# Reading an antibody interface on a DUF3303 protein

The starting design is an antibody Fv modelled across helices of its target, a DUF3303 domain-containing protein from the Terrabacteria group.

Target sequence: MLFHITHRHDESTCPLHDEELGNATFGTVLATLEANVDNVIGAWTDPAGHRVFFVVEASDATQILMGLWPIIPAGTADIVPVLDTAKMLAAREEKLKS

Starting design: VH: QVQLQESGPGLVAPSQSLSITCTVSGFSLSSKFLNWVRQPPGKGLEWLGMITTSGSTTYNSALKSRLSISKDNSKSQVFLKMNSLHTDDTARYYCARITKGSADYWGQGTTLTVSS VL: DIVLTQSPASLSASVGETVTITCRASGNADFFLAWYQQKQGKSPQLLVYYADRLADGVPSRFSGSGSGTQYSLKINSLQPDDFGSYYCQHQWGLTGTFGGGTKLEIK

Backbone model:
């Protein structure tokens, strides 16, 4: 199952100017996601907006929580199940032909 | 199907170096992390280190000065090297795949004996 | 680094009994706790991950529990095939460690 993830923090928790904290949190999170979720489709950062975005495949919500563990204390995450748009459209087209 | 297989020299003299190869199939080393673990005869499991998808490594702090892990994704191989061997390094050496934060598939292991 | 202390180091039990093995961590393991079974002469096999999740194909008579520094593996209605050694592991992201093991023997 695909999940879209938005993690948000703010100026008070931002590790951008703290090299040691940044390495332990946002510098580590991609590796911990890769070790825990089924697949990491993509990861993106908006530093000025204090946001990080992920798309992952997971079969268990615990996989996502454990993957995000390094950054959980820094902010909050919105975790939304999503569909692959191309696959969803192809499945709809096939169903309409029957 | 996921498979891991270790191969190594079997017998090595003290002070020499060890090189063990883990050959994997059924998954890509570009998508999964891999552990190295050893087990001395009649004793417990000891974590040696790991290698990430990007090739970054982390080692058991007690052994770090003697260990090196590397890989070749195109050959589906991970390598464990250990320098300055002691008789206490006699053990069965395993590689294991990391999934969901744990070792879900293990090789059969290869025995190393360090003896003069 | 986190140190894991398993207890007991060895345990004798009869078929049909229920046993509990414990793993104490020197610091908060945050549910990054796995359990493995190793039968004599064989490679370890994953039983439990994330402290309480059963790996695929593991019978429901196995269960993991715990949080923080205290974790347990419970085996209900022991079968002959359950005798062997059991290990806990903490693998947080990029580092790992094993407990000392528990040898489960038939009484």
């Amino acid at each position: 199952m695909l999940f879209h993830i938005t993690h948000r923090h703010d100026e008070s928790t931002c590790p951008l100017h703290d090299e040691e904290l940044g390495n332990a949190t946002f510098g580590t999170v991609l590796a911990t996601l890769e070790a825990n979720v089924d697949n990491v489709i993509g990861a993106w950062t908006d530093p000025a907006g204090h946001r990080v975005f992920f798309v992952v495949e997971a079969s268990d919500a615990t996989q996502i929580l454990m993957g995000l563990w390094p950054i959980i204390p820094a902010g909050t995450a919105d975790i939304v199940p999503v569909l692959d748009t191309a696959k969803m459209l192809a499945a709809r087209e096939e169903k309409l032909k029957s | 199907q996921v498979q891991l297989q270790e191969s190594g020299p079997g017998l090595v003299a003290p002070s020499q170096s060890l090189s063990i190869t883990c050959t994997v199939s059924g998954f890509s080393l570009s998508s999964k992390f891999l552990n190295w673990v050893r087990q001395p005869p009649g004793k417990g499991l000891e974590w040696l280190g790991m290698i990430t998808t990007s090739g970054s490594t982390t080692y058991n702090s007690a052994l770090k000065s003697r260990l090196s892990i590397s890989k070749d994704n195109s050959k589906s191989q991970v390598f464990l090297k250990m320098n300055s061997l002691h008789t206490d390094d006699t053990a069965r050496y395993y590689c294991a795949r990391i999934t969901k934060g744990s070792a879900d598939y293990w090789g059969q292991g290869t025995t190393l004996t360090v003896s003069s | 680094d986190i140190v894991l202390t398993q207890s007991p180091a060895s345990l004798s039990a009869s078929v049909g009994e229920t046993v509990t093995i414990t793993c104490r961590a020197s610091g908060n393991a945050d549910f990054f706790l796995a359990w493995y079974q190793q039968k004599q002469g064989k490679s370890p096999q994953l039983l439990v991950y994330y402290a309480d999740r059963l790996a695929d194909g593991v019978p429901s008579r196995f269960s993991g529990s715990g949080s923080g520094t205290q974790y347990s593996l419970k085996i209900n209605s022991l079968q002959p095939d359950d005798f062997g050694s059991y290990y806990c592991q903490h693998q947080w992201g990029l580092t790992g460690t094993f407990g000392g093991g528990t040898k489960l023997e038939i009484k």

Binder residues carry H: for the heavy chain or L: for the light, numbered sequentially along each chain; target residues have no prefix. The heavy chain covers the helical stretch from A31 to N36, with H:K100 and H:G101 hydrogen bonding to the backbone of A35. The light chain rests aromatic rings on M66, W69 and P70, while L:R53 forms a salt bridge with D60.

Each trial makes one or more swaps in the parent sequence, the best design so far. All structures, and all verdicts on whether binding rises, falls or holds, are computed rather than measured.

## The loops along the A31 to N36 helix

Will the target be bound less tightly after H:K100L + L:L94I? Yes, less tightly, the prediction says. In the parent sequence, H:K100 in CDR-H3 bonds backbone to backbone with A35 and lies against Q63, while L:L94 in CDR-L3 only grazes A31. The variant cannot be placed reliably on the target. Losing the long, charged lysine may matter, but the two swaps cannot be separated, and neither is kept.

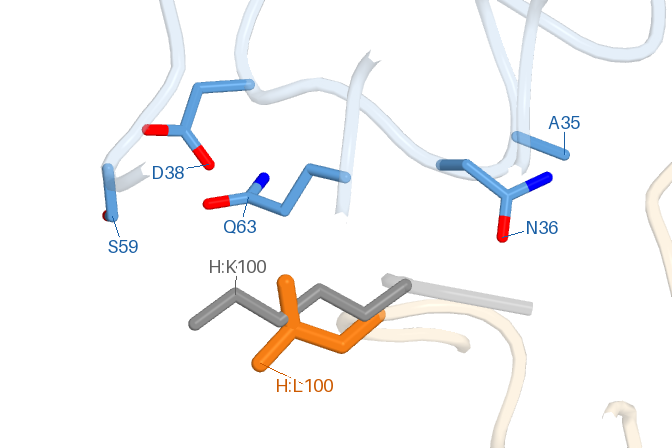
H:K100L near A35, N36 and Q63, with the old side chain gray, the new one orange and target residues blue. These views use one predicted model apiece and draw its polar contacts as dashes; some don't hold up in repeat predictions, and the text doesn't count them.

Would L:L94Y outcompete the parent sequence for the target? Yes, it is predicted to. Tyrosine packs against A31, which leucine hardly reached, so a longer side chain seems to close a gap. The heavy chain also gains contacts: H:S31 meets N39, H:K32 bonds to the backbone of D38, and the backbone of H:T53 bonds to E34. The swap is carried forward.

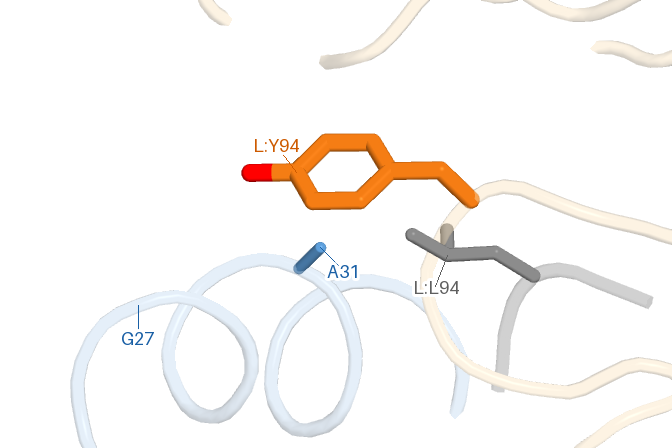
L:L94Y beside G27 and A31.

Suppose we need a binder at least as good as the parent sequence: does H:T53A clear that bar? Yes, and it is predicted to surpass it. This CDR-H2 position gives up its side-chain hydrogen bond to E34 but keeps its backbone bond and packing. Meanwhile H:T52 and H:S54 both begin bonding to E34. The smaller alanine probably lets the loop gather around the carboxylate, and it stays.

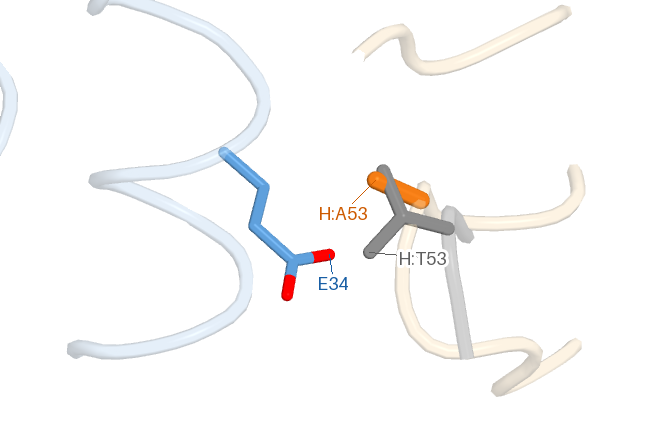
H:T53A beside E34.

Would H:S31Y + H:G101I count as affinity maturation? No, predicted affinity erodes sharply. H:S31 in CDR-H1 had rested on N39, and H:G101 in CDR-H3 had used its backbone to bond with A35 and N36. No dependable bound arrangement emerges for the variant. A branched side chain could well disrupt glycine's close approach, though the bulky tyrosine may also be responsible. Both are dropped.

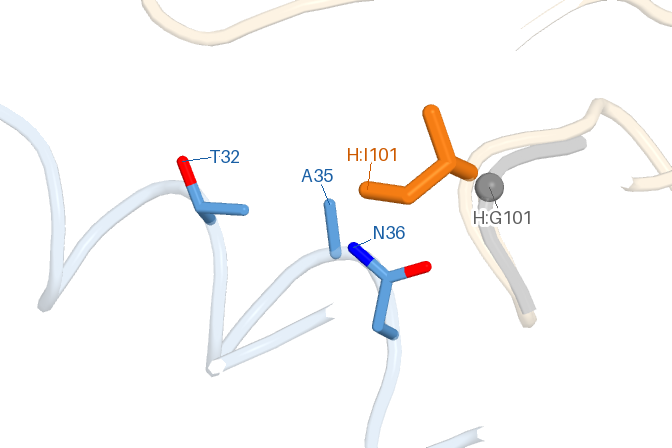
H:G101I near T32, A35 and N36, with the variant laid onto the earlier design's pose.

## The light chain around W69 and N36

Will L:W92Y loosen the hold on the target? No, the modelled hold is tighter. Tryptophan at this CDR-L3 position lay against W69 and P70; tyrosine keeps both and adds T32. A single ring apparently fits better between the two helical stretches. It joins the parent sequence.

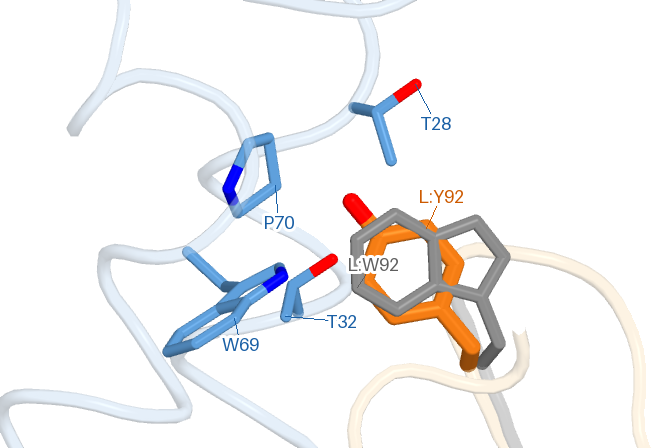
L:W92Y among T28, T32, W69 and P70.

In a contest for the target, would L:D30S beat the parent sequence? Probably not; they are predicted to be evenly matched. Serine in CDR-L1 still touches W69 but loses aspartate's hydrogen bond to it, while H:F33 picks up contact with A31. That bond looks dispensable, though with no gain the aspartate remains.

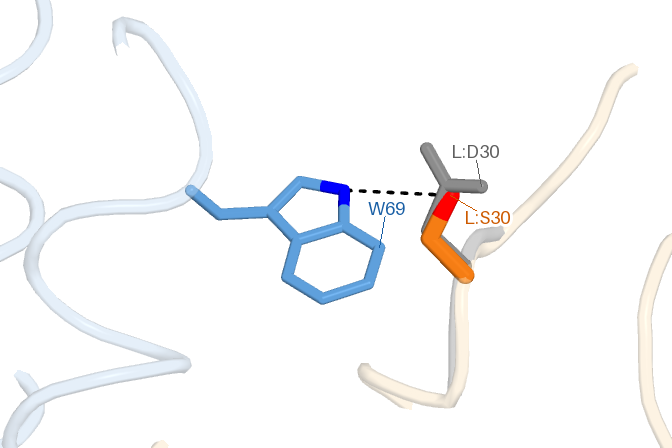
L:D30S beside W69.

Does L:D30L at least match the parent sequence? No, its predicted binding falls short. As with serine, the W69 bond goes, the packing stays and H:F33 reaches A31. This time, however, L:Y92 loses T32 and P70. Since serine is tolerated, the likelier problem is leucine's greasy bulk unsettling the nearby loop. The swap is discarded.

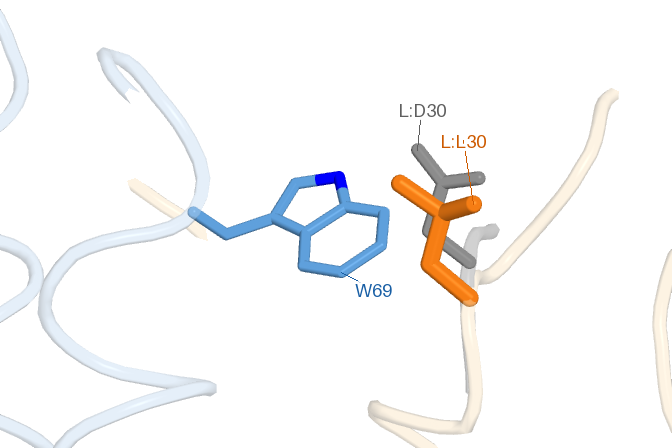
L:D30L beside W69.

Is L:Y50F an affinity-maturing change? No, computed affinity drops steeply. The CDR-L2 ring still lies against N36, T62 and M66, but without a hydroxyl it cannot hydrogen bond to N36. That bond appears crucial, perhaps because the covered amide of N36 needs a polar partner. Tyrosine stays.

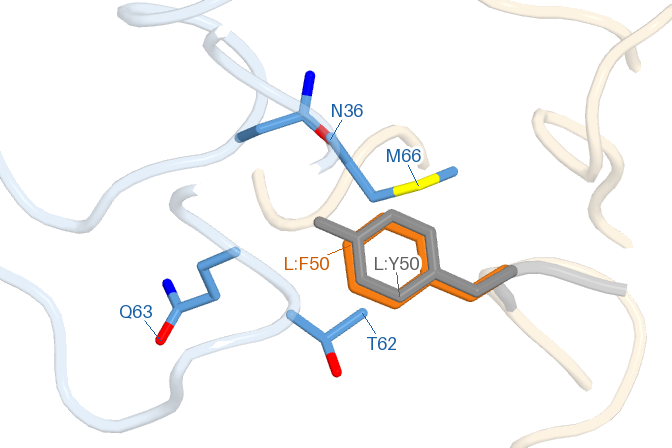
L:Y50F among N36, T62, Q63 and M66.

## The surface from A31 to D38

Will the target be held less tightly after H:T99S? No, about equally tightly in the model. Threonine in CDR-H3 only skims A35 through D38, and serine skims A35 alone. H:S31 gains a hydrogen bond to N39 as H:T52 loses one to E34, which may be an even trade. The parent sequence is unchanged.

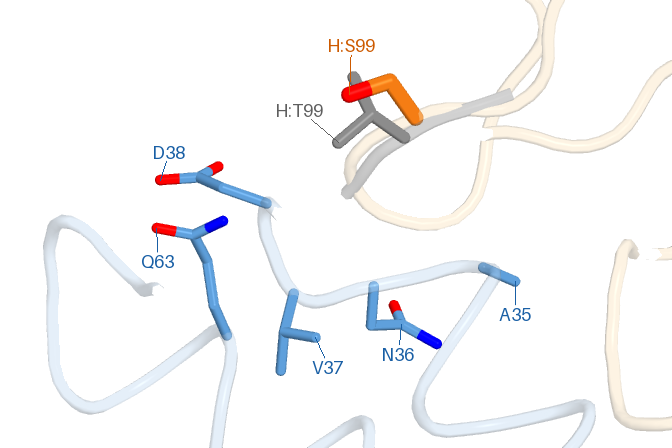
H:T99S near A35, N36, V37, D38 and Q63.

Would L:Y94R win the target from the parent sequence? Probably not; the prediction is a draw. Arginine packs against A31 as tyrosine does, although L:Y92 slips away from T32. Its long hydrocarbon stem can presumably stand in for the ring, suggesting that reach matters more here than aromaticity. Tyrosine is retained.

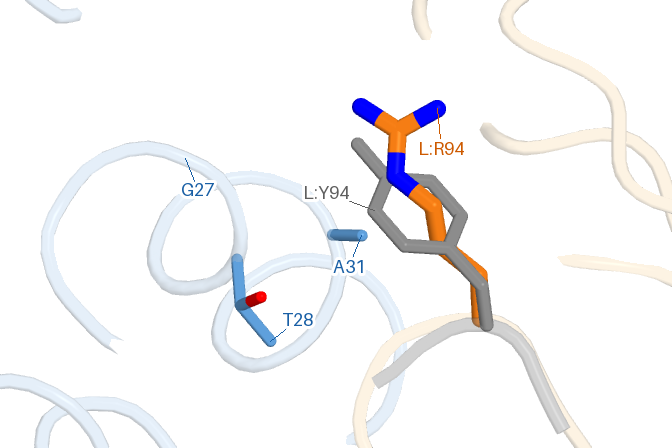
L:Y94R near G27, T28 and A31.

If the parent sequence sets the bar, does H:F33V + H:T99L clear it? Yes, with room to spare in predicted binding. Valine in CDR-H1 keeps phenylalanine's contacts with E34 and A35. Leucine brushes the same stretch as threonine, plus Q63, while L:Y50 stops packing against N36 but keeps its hydrogen bond. These small shifts do not explain the gain, and neither swap can be credited alone. Both are carried forward.

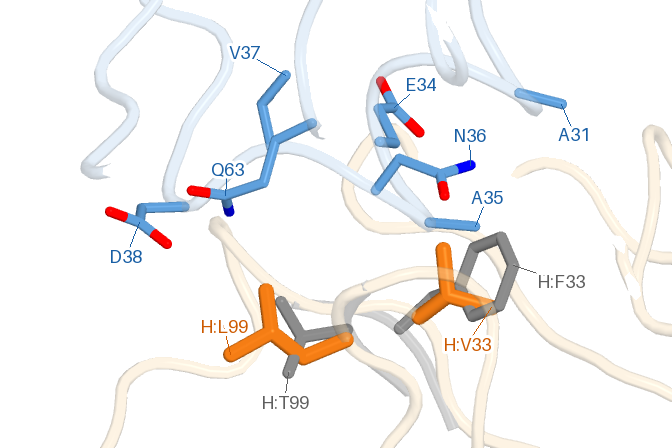
H:F33V + H:T99L near A31, E34, A35, D38 and Q63.

## Contacts from N39 across to W69

Would L:Y92F mature affinity? No, predicted affinity stays flat. Phenylalanine covers T32, W69 and P70 just as tyrosine does. In contrast to L:Y50, the ring seems to do the work without help from its hydroxyl. The swap is not adopted.

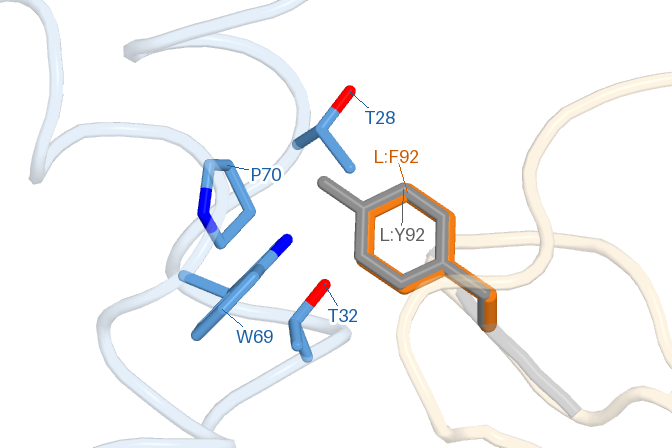
L:Y92F among T28, T32, W69 and P70.

Will H:S31A weaken the grip on the target? No, the computed grip is much the same. Both small side chains sit against N39 on the target's strand, so the serine hydroxyl appears to add little. Serine stays in place.

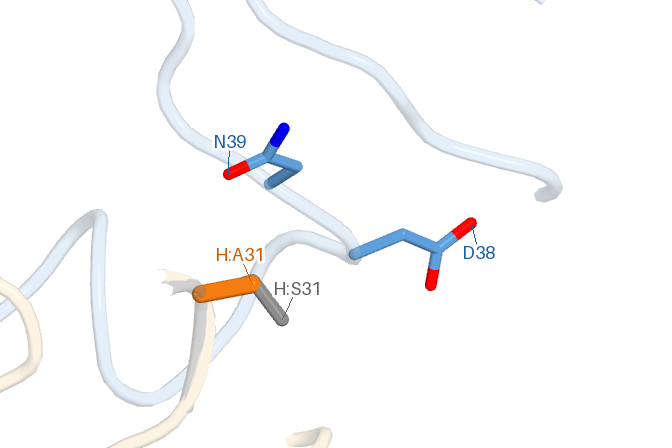
H:S31A beside D38 and N39.

Would L:F31V outcompete the parent sequence? Probably not, as the two look level in the prediction. Phenylalanine in CDR-L1 scarcely meets M66, whereas valine packs against it. An added contact evidently need not improve a design, and the parent sequence stands.

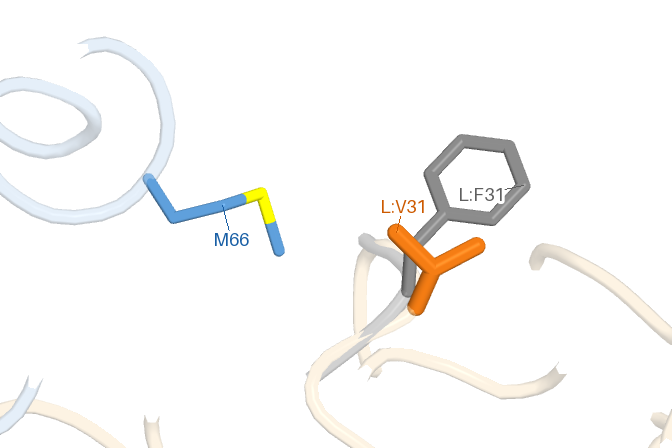
L:F31V beside M66.

We still want a binder as good as the parent sequence, so does H:K100I + L:Y92D qualify? No, it is predicted to fall far short. H:K100 had bonded through its backbone to A35 and N36 and leaned on Q63; L:Y92 had covered T32, W69 and P70. The model finds no convincing way to seat the variant. Isoleucine might distort CDR-H3, and aspartate puts a charge against a largely nonpolar patch. Either could be responsible, and neither is kept.

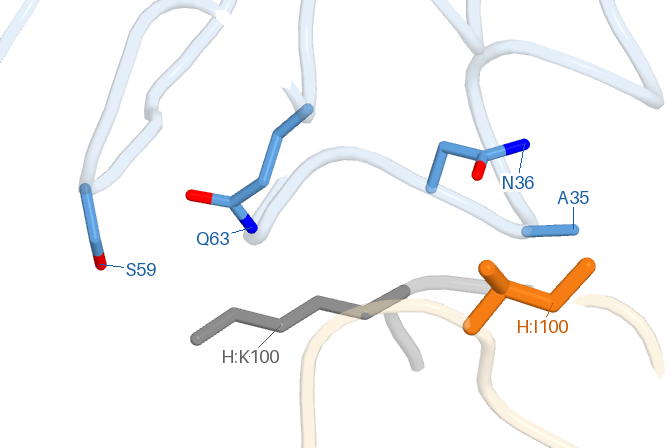
H:K100I near A35, N36, S59 and Q63.

Could L:Y94F be called affinity maturation? No, modelled affinity holds steady. The ring still rests on A31 without its hydroxyl. Together with the arginine result, this suggests that the position mainly needs a side chain large enough to reach the helix. Tyrosine remains.

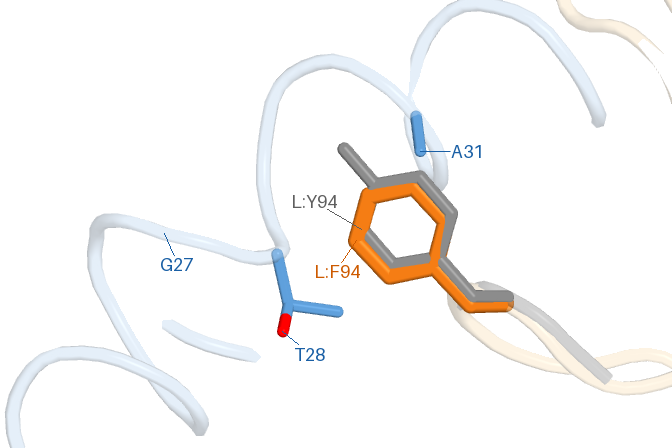
L:Y94F near G27, T28 and A31.

Will the target be bound less tightly after L:F32R? Yes, weaker binding is predicted. Arginine in CDR-L1 touches M66 and W69, as phenylalanine did, so the contacts alone do not explain the loss. A flexible, charged side chain probably suits these hydrophobic partners less well than a ring does. Phenylalanine stays.

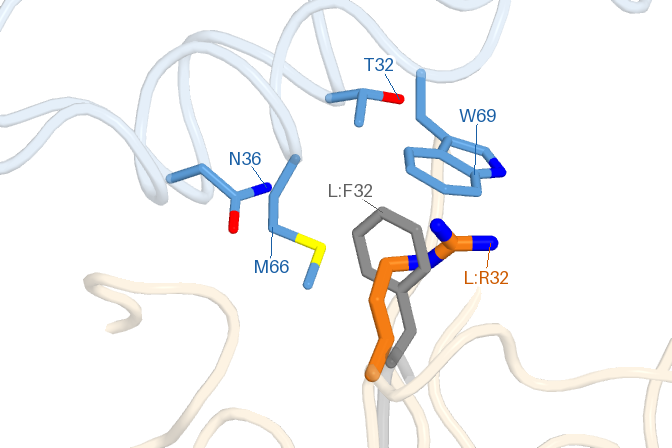
L:F32R among T32, N36, M66 and W69.

## What this target wants from a binder

The best design carries H:F33V + H:T53A + H:T99L + L:W92Y + L:L94Y. Its interface is modelled with confidence, and it is predicted to bind far better than the starting design.

Final design: VH: QVQLQESGPGLVAPSQSLSITCTVSGFSLSSKVLNWVRQPPGKGLEWLGMITASGSTTYNSALKSRLSISKDNSKSQVFLKMNSLHTDDTARYYCARILKGSADYWGQGTTLTVSS VL: DIVLTQSPASLSASVGETVTITCRASGNADFFLAWYQQKQGKSPQLLVYYADRLADGVPSRFSGSGSGTQYSLKINSLQPDDFGSYYCQHQYGYTGTFGGGTKLEIK

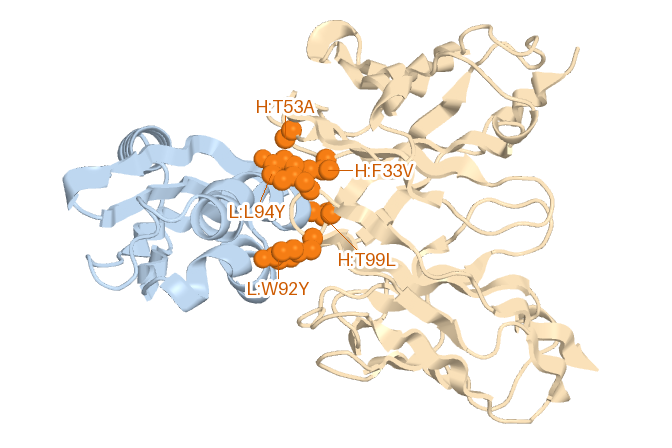
The final complex, with the target pale blue, the binder pale orange and side chains that differ from the start as orange spheres.

The predictions favor a polar center with rings packed alongside it. N36 wants the hydroxyl of L:Y50, and E34 suits a small H:A53 flanked by the hydrogen bond donors H:T52 and H:S54. H:K100 and H:G101 hold A35 and N36 through their backbones. They are safest left alone, although they were only ever changed in paired swaps. L:R53 keeps its salt bridge to D60, but was never tested.

On the nonpolar surface, the predictions favor phenylalanine at L:32 against M66 and W69, tyrosine or phenylalanine at L:92 across T32, W69 and P70, and a large side chain at L:94 to reach A31. H:V33 and H:L99 are favored as a pair. There is some freedom at H:31 for serine or alanine, at L:30 for aspartate or serine, and at L:31 for phenylalanine or valine.

The changes to avoid are removing the L:Y50 hydroxyl, placing leucine at L:30 and placing arginine at L:32. With less certainty, the predictions also argue against branched hydrophobic residues at H:100 or H:101, tyrosine at H:31 and aspartate at L:92.